Engineer: The surface to cover belongs to Avd, a bacterial diversity-generating retroelement protein. It is mostly helical, with greasy side chains set among many charged ones. The binder is an 81-residue minibinder.

Target sequence: MKESPIFVKTYDYTKWLLEHTIKFPKSQRFVMAKRVEEAALNFHDLLLLAVKEDKDKKAVLNQASFELERLKHYMRLCKDLNIISLNQYEFSSKEIVGIGRLLGGWLKKLQ

Starting binder sequence: MSEEERRFERHFRLHRAHREIFREFDREAEKLIRRLRALEAELAARGGGDAPELQREIDRVLDRLAEIHDRFSREILRALQ

In silico complex, binder last:
Amino acid sequence: MKESPIFVKTYDYTKWLLEHTIKFPKSQRFVMAKRVEEAALNFHDLLLLAVKEDKDKKAVLNQASFELERLKHYMRLCKDLNIISLNQYEFSSKEIVGIGRLLGGWLKKLQ
Amino acid sequence: MSEEERRFERHFRLHRAHREIFREFDREAEKLIRRLRALEAELAARGGGDAPELQREIDRVLDRLAEIHDRFSREILRALQ
């Protein structure tokens, strides 16, 4: 399989995220850290499934879009709760938008 | 194995680590998560009043969950090398 830009960006973002969630306050490790990690890892898994699925590809990518929206929401909460800095939130937000644009392009090719 | 296949293999490694490590985390944390939810519900039922013994128990459960999360995170990060 060929590593497209969405896979490169998703892998790099997921690594960045995990490097930061290990620094979350103890009170937030299960609530917020686990939730942002699950959203990012589920998103990655759905992209991987979409590459392998021929007949359900659009449905899988729509589910990936939902996980990306959950991730965006949880990262906003992390900023609002001061779990991450404004600079970390801005970086995260820009990366999520970029990934979302690549996902949108993939979905458009499937219509 | 081609170079492209080797680069893409990291995604299969991440997927396998995610599935295995999440299962392990959920199994180890299950009882603590149920305990935490029960304690938080009891604290909410008291209207957020002073409950130092309840708060200490919550803190203890959160410490244990953080220890499990630390192990989980290190294992996944190691798989990303």
């Amino acid at each position: 399989m060929k590593e497209s830009p969405i896979f490169v960006k998703t892998y790099d973002y997921t690594k960045w995220l995990l490097e930061h969630t290990i620094k979350f306050p103890k009170s937030q490790r299960f609530v917020m850290a686990k939730r942002v990690e699950e959203a990012a890892l589920n998103f990655h898994d759905l992209l991987l499934l979409a590459v392998k699925e021929d007949k359900d590809k659009k449905a899988v990518l729509n589910q990936a879009s939902f996980e990306l929206e959950r991730l965006k929401h949880y990262m906003r909460l992390c900023k609002d709760l001061n779990i991450i800095s404004l600079n970390q939130y801005e970086f995260s937000s820009k990366e999520i938008v970029g990934i979302g644009r690549l996902l949108g392009g993939w979905l458009k090719k499937l219509q | 194995m081609s170079e492209e296949e080797r680069r893409f293999e990291r995604h299969f490694r991440l997927h396998r680590a995610h599935r295995e490590i999440f299962r392990e985390f959920d199994r180890e944390a299950e009882k603590l998560i149920r305990r935490l939810r029960a304690l938080e519900a009891e604290l909410a039922a008291r209207g957020g009043g002073d409950a130092p013994e309840l708060q200490r128990e919550i803190d203890r459960v959160l410490d244990r969950l953080a220890e499990i999360h630390d192990r989980f995170s290190r294992e996944i990060l190691r798989a990303l090398q």

How does the binder sit on it?

Analyst: Two binder helices lie on the target. Helix 1 runs from the target's first residues, around Glu3 and Phe7, past Leu48 and Asp45 to Lys34 and Phe30. Helix 2 covers Lys26, Arg29, Ile22 and Leu18, ending near Tyr11. All of this is computed: the structures are predictions, and each verdict on binding is derived from the predicted interfaces, not from a measurement. Whether any design really binds is unknown.

Engineer: What happens to affinity for the target when Glu28Arg is introduced into the binder?

Analyst: Glu28, on helix 1, has no steady contact with the target. Predicted affinity holds steady, so the starting design remains the best. Arg28 finds no steady partner either, which probably explains why even a reversal of charge matters so little here.

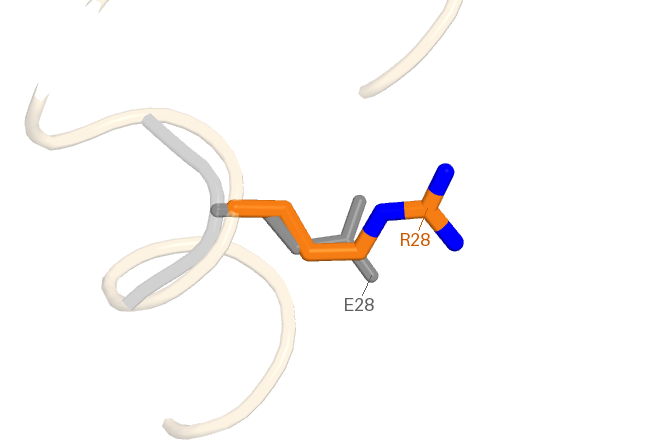
Close-up of Glu28Arg, with the old side chain in gray and the new one in orange; target residues are blue in these views, but none is close enough to be drawn here. In every panel, a dashed line is a polar contact in that particular model; the text follows the consensus of the predictions, so the two can differ.

Engineer: Does the Arg10Pro variant weaken or strengthen the association of the binder with the target?

Analyst: Arg10, on helix 1, forms a salt bridge with the target's Glu3 and rests against its Tyr11. The variant is predicted to weaken the association, and the mutation is dropped. Pro10 still touches Tyr11, but the salt bridge is gone, and neighboring His11 and Phe12 lose contacts too. Proline fits poorly inside a helix, so the damage may go beyond the lost charge.

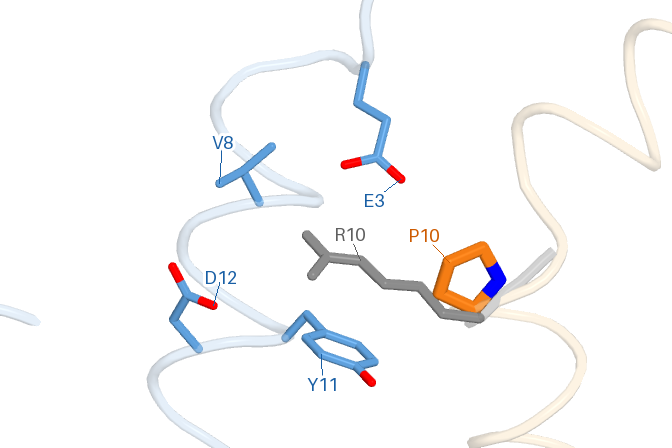
Close-up of Arg10Pro with the target's Glu3, Val8, Tyr11 and Asp12.

Engineer: How would binding to the target shift if the binder took on Ser73Val?

Analyst: Ser73, on helix 2, touches the target's Ile22. Binding would probably strengthen, according to the prediction, and this variant becomes the best design so far. Val73 reaches both Leu18 and Ile22, and a greasy side chain likely suits that greasy pair better than a small polar one. Binder Asp59 also gains a salt bridge with the target's Lys26 in this model.

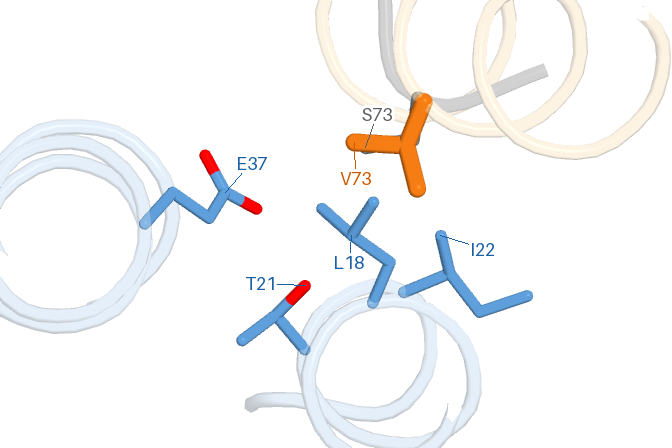
Close-up of Ser73Val with the target's Leu18, Thr21, Ile22 and Glu37.

Engineer: With Val73 kept, is binding to the target enhanced by the Leu77Arg variant?

Analyst: Leu77, on helix 2, lies against the target's Leu18 and Glu19. No, predicted binding is greatly diminished, and Leu77 stays. The model doesn't place the variant reliably on the target, so there are no new contacts to interpret. A plausible reason is that a charged side chain is a poor replacement for a greasy one beside Leu18.

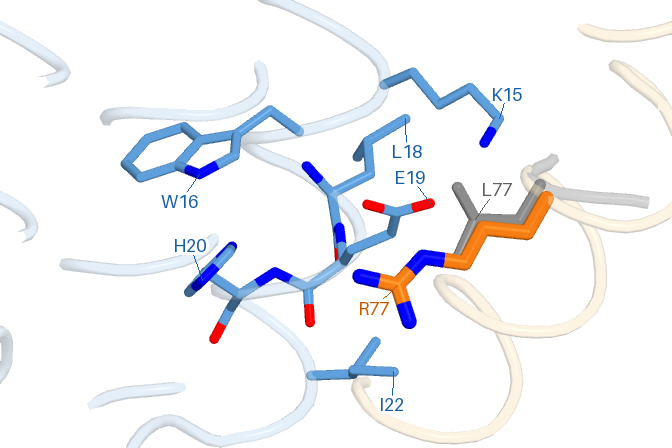
Close-up of Leu77Arg, the variant laid onto the earlier design's pose, with the target's Lys15, Trp16, Leu18, Glu19, His20 and Ile22.

Engineer: What happens to affinity when Phe12Thr is introduced?

Analyst: Phe12, on helix 1, covers the target's Leu48 and the carbon chain of Lys52. Affinity is predicted to hold steady, and the best design so far keeps its Phe12. Thr12 makes only slight contact with Leu48. The contacts alone would suggest a loss, so they don't explain the result; perhaps this ring contributes little.

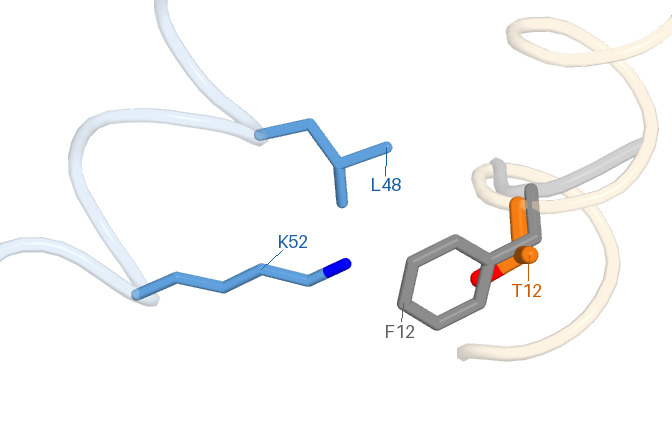
Close-up of Phe12Thr with the target's Leu48 and Lys52.

Engineer: Does the Leu80Met variant weaken or strengthen the association?

Analyst: Leu80, near the end of helix 2, touches the target's Tyr11 and Lys15, while its backbone hydrogen-bonds to Tyr11. The mutation is predicted to strengthen the association, and it is carried forward with Val73. Met80 keeps all of those contacts and adds Thr14. Its longer, flexible side chain probably covers a little more of the surface.

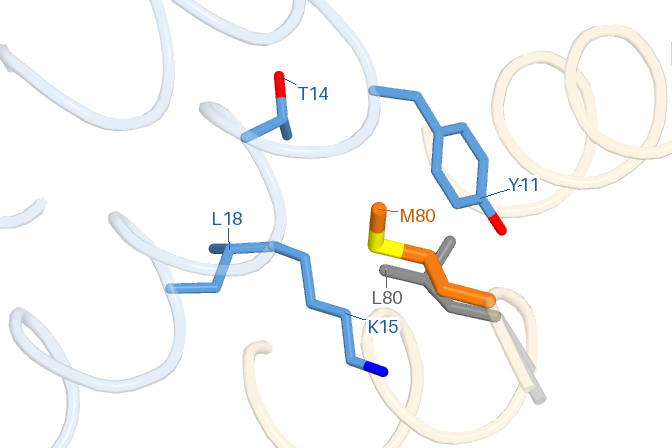
Close-up of Leu80Met with the target's Tyr11, Thr14, Lys15 and Leu18.

Engineer: How would binding shift if this improved binder took on Leu77Arg?

Analyst: In this background Leu77 touches the target's Lys15, Leu18 and Glu19. Binding would likely weaken by a large margin, the model says, so Leu77 stays again. This time the contacts can be read: Arg77 touches only Leu18, and the salt bridge between binder Arg10 and target Glu3 disappears as well. Placing a positive charge near Lys15, in a spot that held a greasy side chain, is the likely problem.

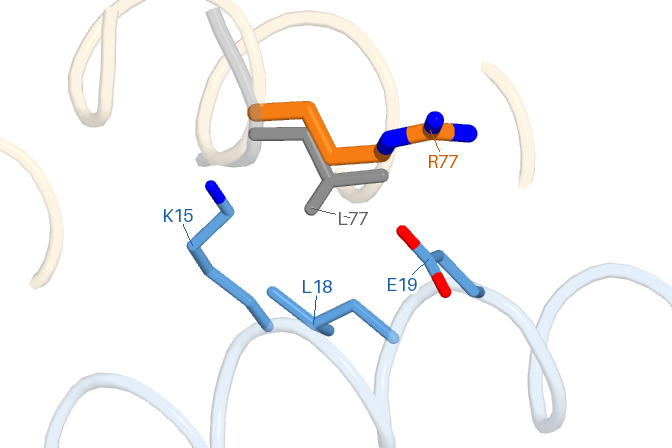
Close-up of Leu77Arg with the target's Lys15, Leu18 and Glu19.

Engineer: Is binding enhanced by the variant that pairs Phe8Tyr with Phe25Arg?

Analyst: Both are on helix 1. Phe8 lies against the target's Met1, Glu3, Phe7 and Leu48, and Phe25 against its Lys34. Yes, binding is predicted to be enhanced, and both mutations join Val73 and Met80 in the best design so far. Tyr8 now hydrogen-bonds to Ser4, and Arg25 forms salt bridges with Glu37 and Glu38, although it also sits close to the like-charged Lys34. New polar partners are a reasonable explanation, but the pair can't be split into separate contributions.

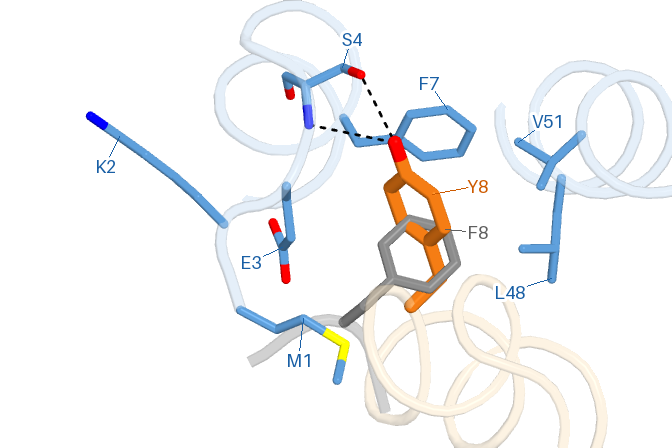
Close-up of Phe8Tyr with the target's Met1, Lys2, Glu3, Ser4, Phe7, Leu48 and Val51.

Engineer: What happens to affinity when Arg19Ala is introduced?

Analyst: Arg19, on helix 1, only grazes the target's Asp45. Predicted affinity holds steady, and Arg19 is retained. Ala19 has no steady contact with the target. So little was touching before that there was probably little to lose.

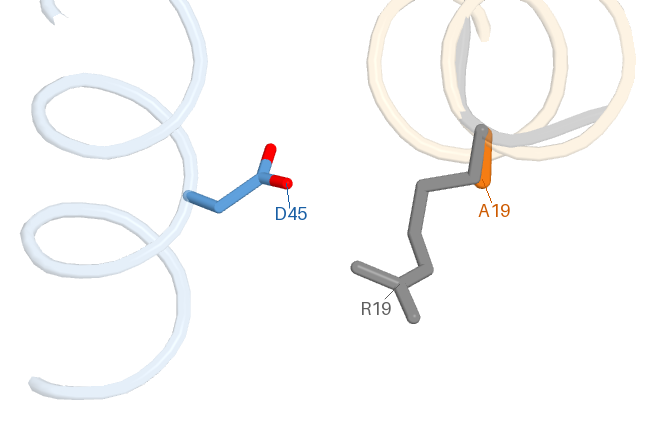
Close-up of Arg19Ala with the target's Asp45.

Engineer: Does a variant with Phe12Leu and Arg25Lys together weaken or strengthen the association?

Analyst: Phe12 covers the target's Leu48 and Lys52, while Arg25 bridges Glu37 and Glu38. The variant is predicted to weaken the association, and neither mutation is kept. Leu12 has only a light touch on Leu48. Lys25 keeps its bridge to Glu37 but loses the one to Glu38. Phe12Thr alone made no clear difference in an earlier background, which hints at position 25, but this variant can't settle it.

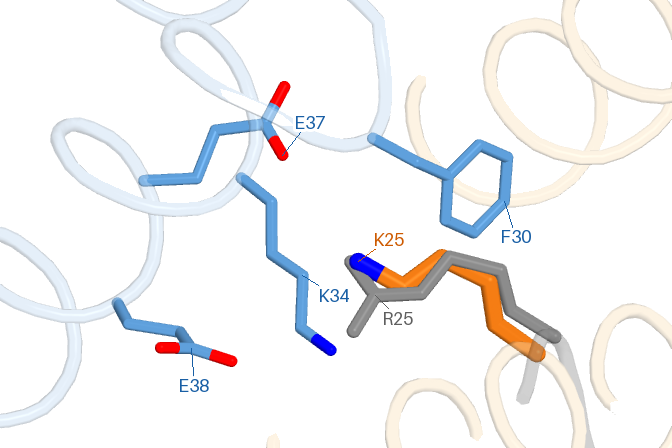
Close-up of Arg25Lys with the target's Phe30, Lys34, Glu37 and Glu38.

Engineer: How would binding shift if the binder took on His11Leu?

Analyst: His11, on helix 1, hydrogen-bonds to the target's Glu3 and His44 and lies against Phe7, Tyr11 and Leu48. Binding would likely weaken, by this prediction, so His11 remains. Leu11 touches only Leu48. Leucine can't replace the side chain's hydrogen bonds, which is probably the main cost.

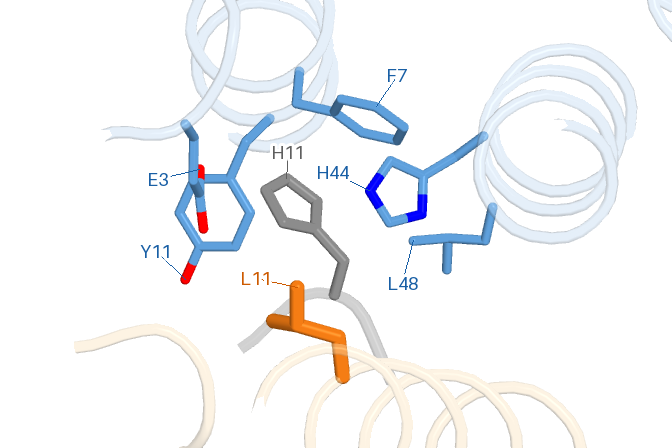
Close-up of His11Leu with the target's Glu3, Phe7, Tyr11, His44 and Leu48.

Engineer: Is binding enhanced by the Ala66His variant?

Analyst: Ala66, on helix 2, fits against the target's Lys26 and Arg29. No, predicted binding is diminished, and Ala66 stays. His66 still touches Lys26 but not Arg29, and the nearby salt bridges from binder Asp59 to Lys26 and from Asp70 to Arg29 are lost. The bulkier side chain may be crowding a close fit.

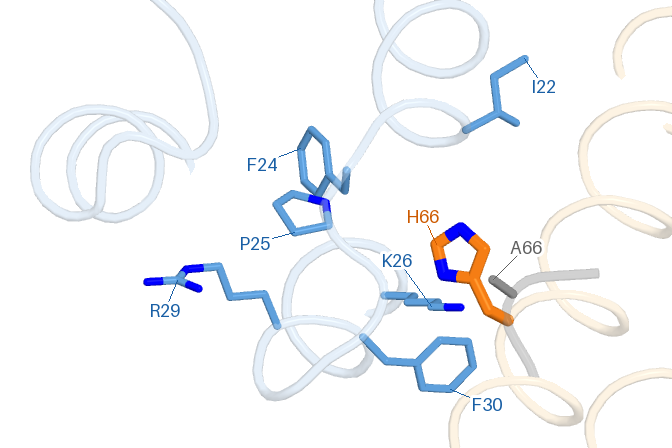
Close-up of Ala66His with the target's Ile22, Phe24, Pro25, Lys26, Arg29 and Phe30.

Engineer: What happens to affinity when Ile76Pro is introduced?

Analyst: Ile76, on helix 2, touches the target's Leu18. Predicted affinity falls, and the mutation is set aside. Pro76 has no steady contact with the target, and Tyr8, on the other helix, loses its side-chain hydrogen bond to Ser4. Proline's poor fit within a helix is a likely cause, along with the lost greasy contact.

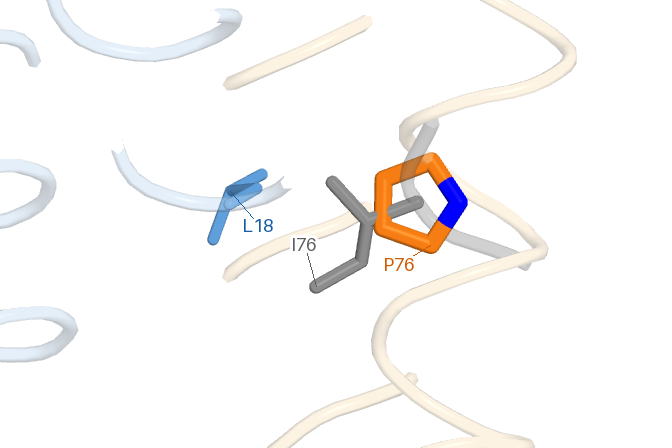
Close-up of Ile76Pro with the target's Leu18.

Engineer: Does the Arg7Leu variant weaken or strengthen the association?

Analyst: Arg7, on helix 1, lies against the target's Met1 and Lys2 and hydrogen-bonds to the backbone of Lys2. The prediction is that it does neither, so Arg7 stays by default. Leu7 gives up the hydrogen bond but touches Met1, Lys2 and Glu3. The greasy contact may make up for the polar one.

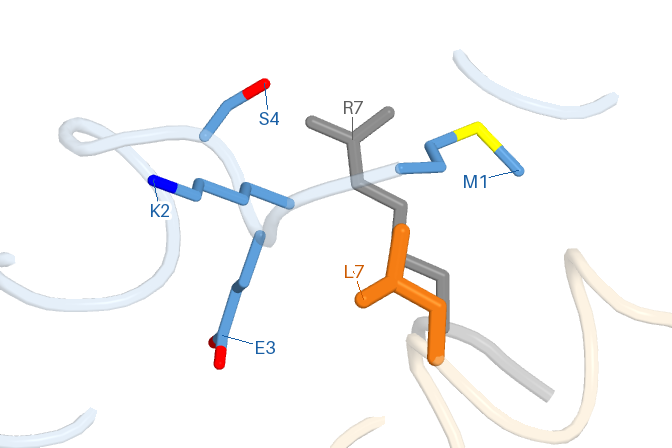
Close-up of Arg7Leu with the target's Met1, Lys2, Glu3 and Ser4.

Engineer: How would binding shift if the binder took on Asp59Gln and Asp63Leu together?

Analyst: Both aspartates, on helix 2, form salt bridges with the target's Lys26. Binding would likely weaken severely, the model indicates, and both aspartates stay. Neither Gln59 nor Leu63 has a steady contact with the target. Removing both negative charges facing a lysine is the probable cause, though the share of each is unknown.

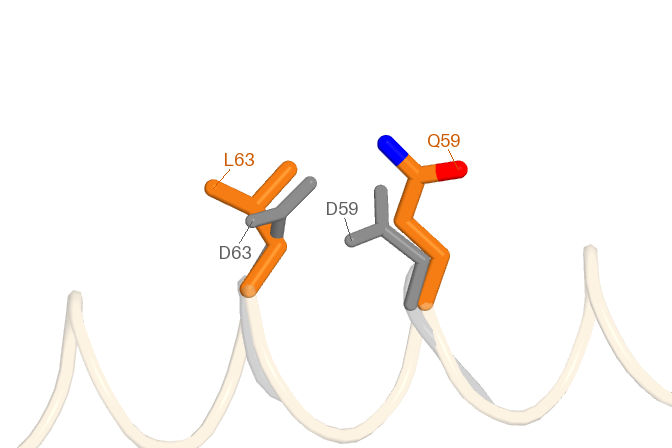
Close-up of Asp63Leu and Asp59Gln, the old binder laid onto the new pose, with no target residue close enough to be drawn.

Engineer: Is binding enhanced by the Tyr8Met variant?

Analyst: Tyr8 touches the target's Glu3, Phe7 and Val51 and hydrogen-bonds to Ser4. No, predicted binding is essentially unaltered, and Tyr8 is retained. Met8 loses the hydrogen bonds but lies against Met1, Lys2, Glu3 and Phe7. Its greasy contacts probably compensate.

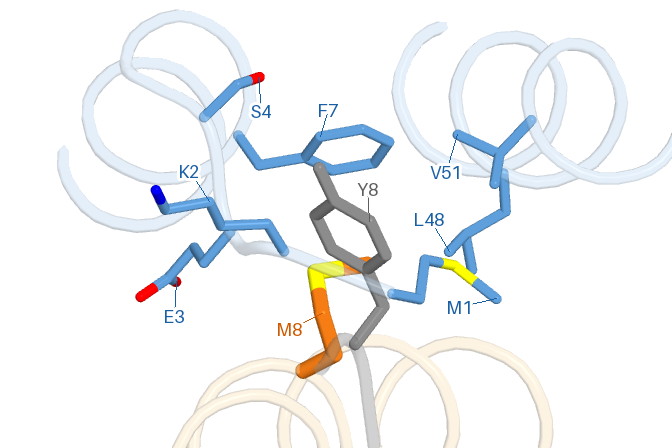
Close-up of Tyr8Met with the target's Met1, Lys2, Glu3, Ser4, Phe7, Leu48 and Val51.

Engineer: Which design stands as the overall best?

Analyst: The one carrying Tyr8, Arg25, Val73 and Met80, predicted to bind far better than the start.

Final binder sequence: MSEEERRYERHFRLHRAHREIFRERDREAEKLIRRLRALEAELAARGGGDAPELQREIDRVLDRLAEIHDRFVREILRAMQ

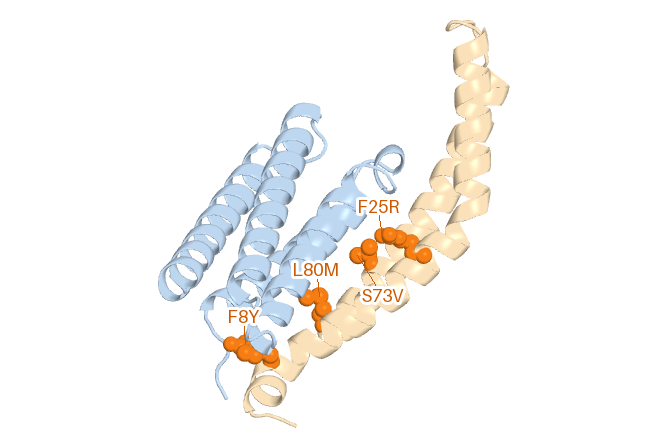
The whole final complex, target in pale blue and binder in pale orange, with the side chains that differ from the start as orange spheres.

Engineer: What does this target want from a binder?

Analyst: The predictions favor a greasy end to helix 2. Val73, Ile76, Leu77 and Met80 cover the target's Leu18, Ile22 and Tyr11, and arginine at 77 is strongly disfavored in both backgrounds tried. Further up that helix, they favor negative charge facing Lys26, from Asp59 and Asp63 as a pair, and a small residue at 66.

On helix 1, His11 seems valuable for its hydrogen bonds to Glu3 and His44, and Arg10 for its salt bridge with Glu3, though proline tests more than charge there. Arg25 suits the acidic pair Glu37 and Glu38, but its evidence always comes from paired mutations. Positions 7 and 8 accept either polar or greasy contacts, and position 12 tolerates threonine, at least in the background tested. Positions 19 and 28 appear to matter little.

What to avoid is proline within either helix, a positive charge beside Leu18 and Lys15, and the loss of the acids that face Lys26.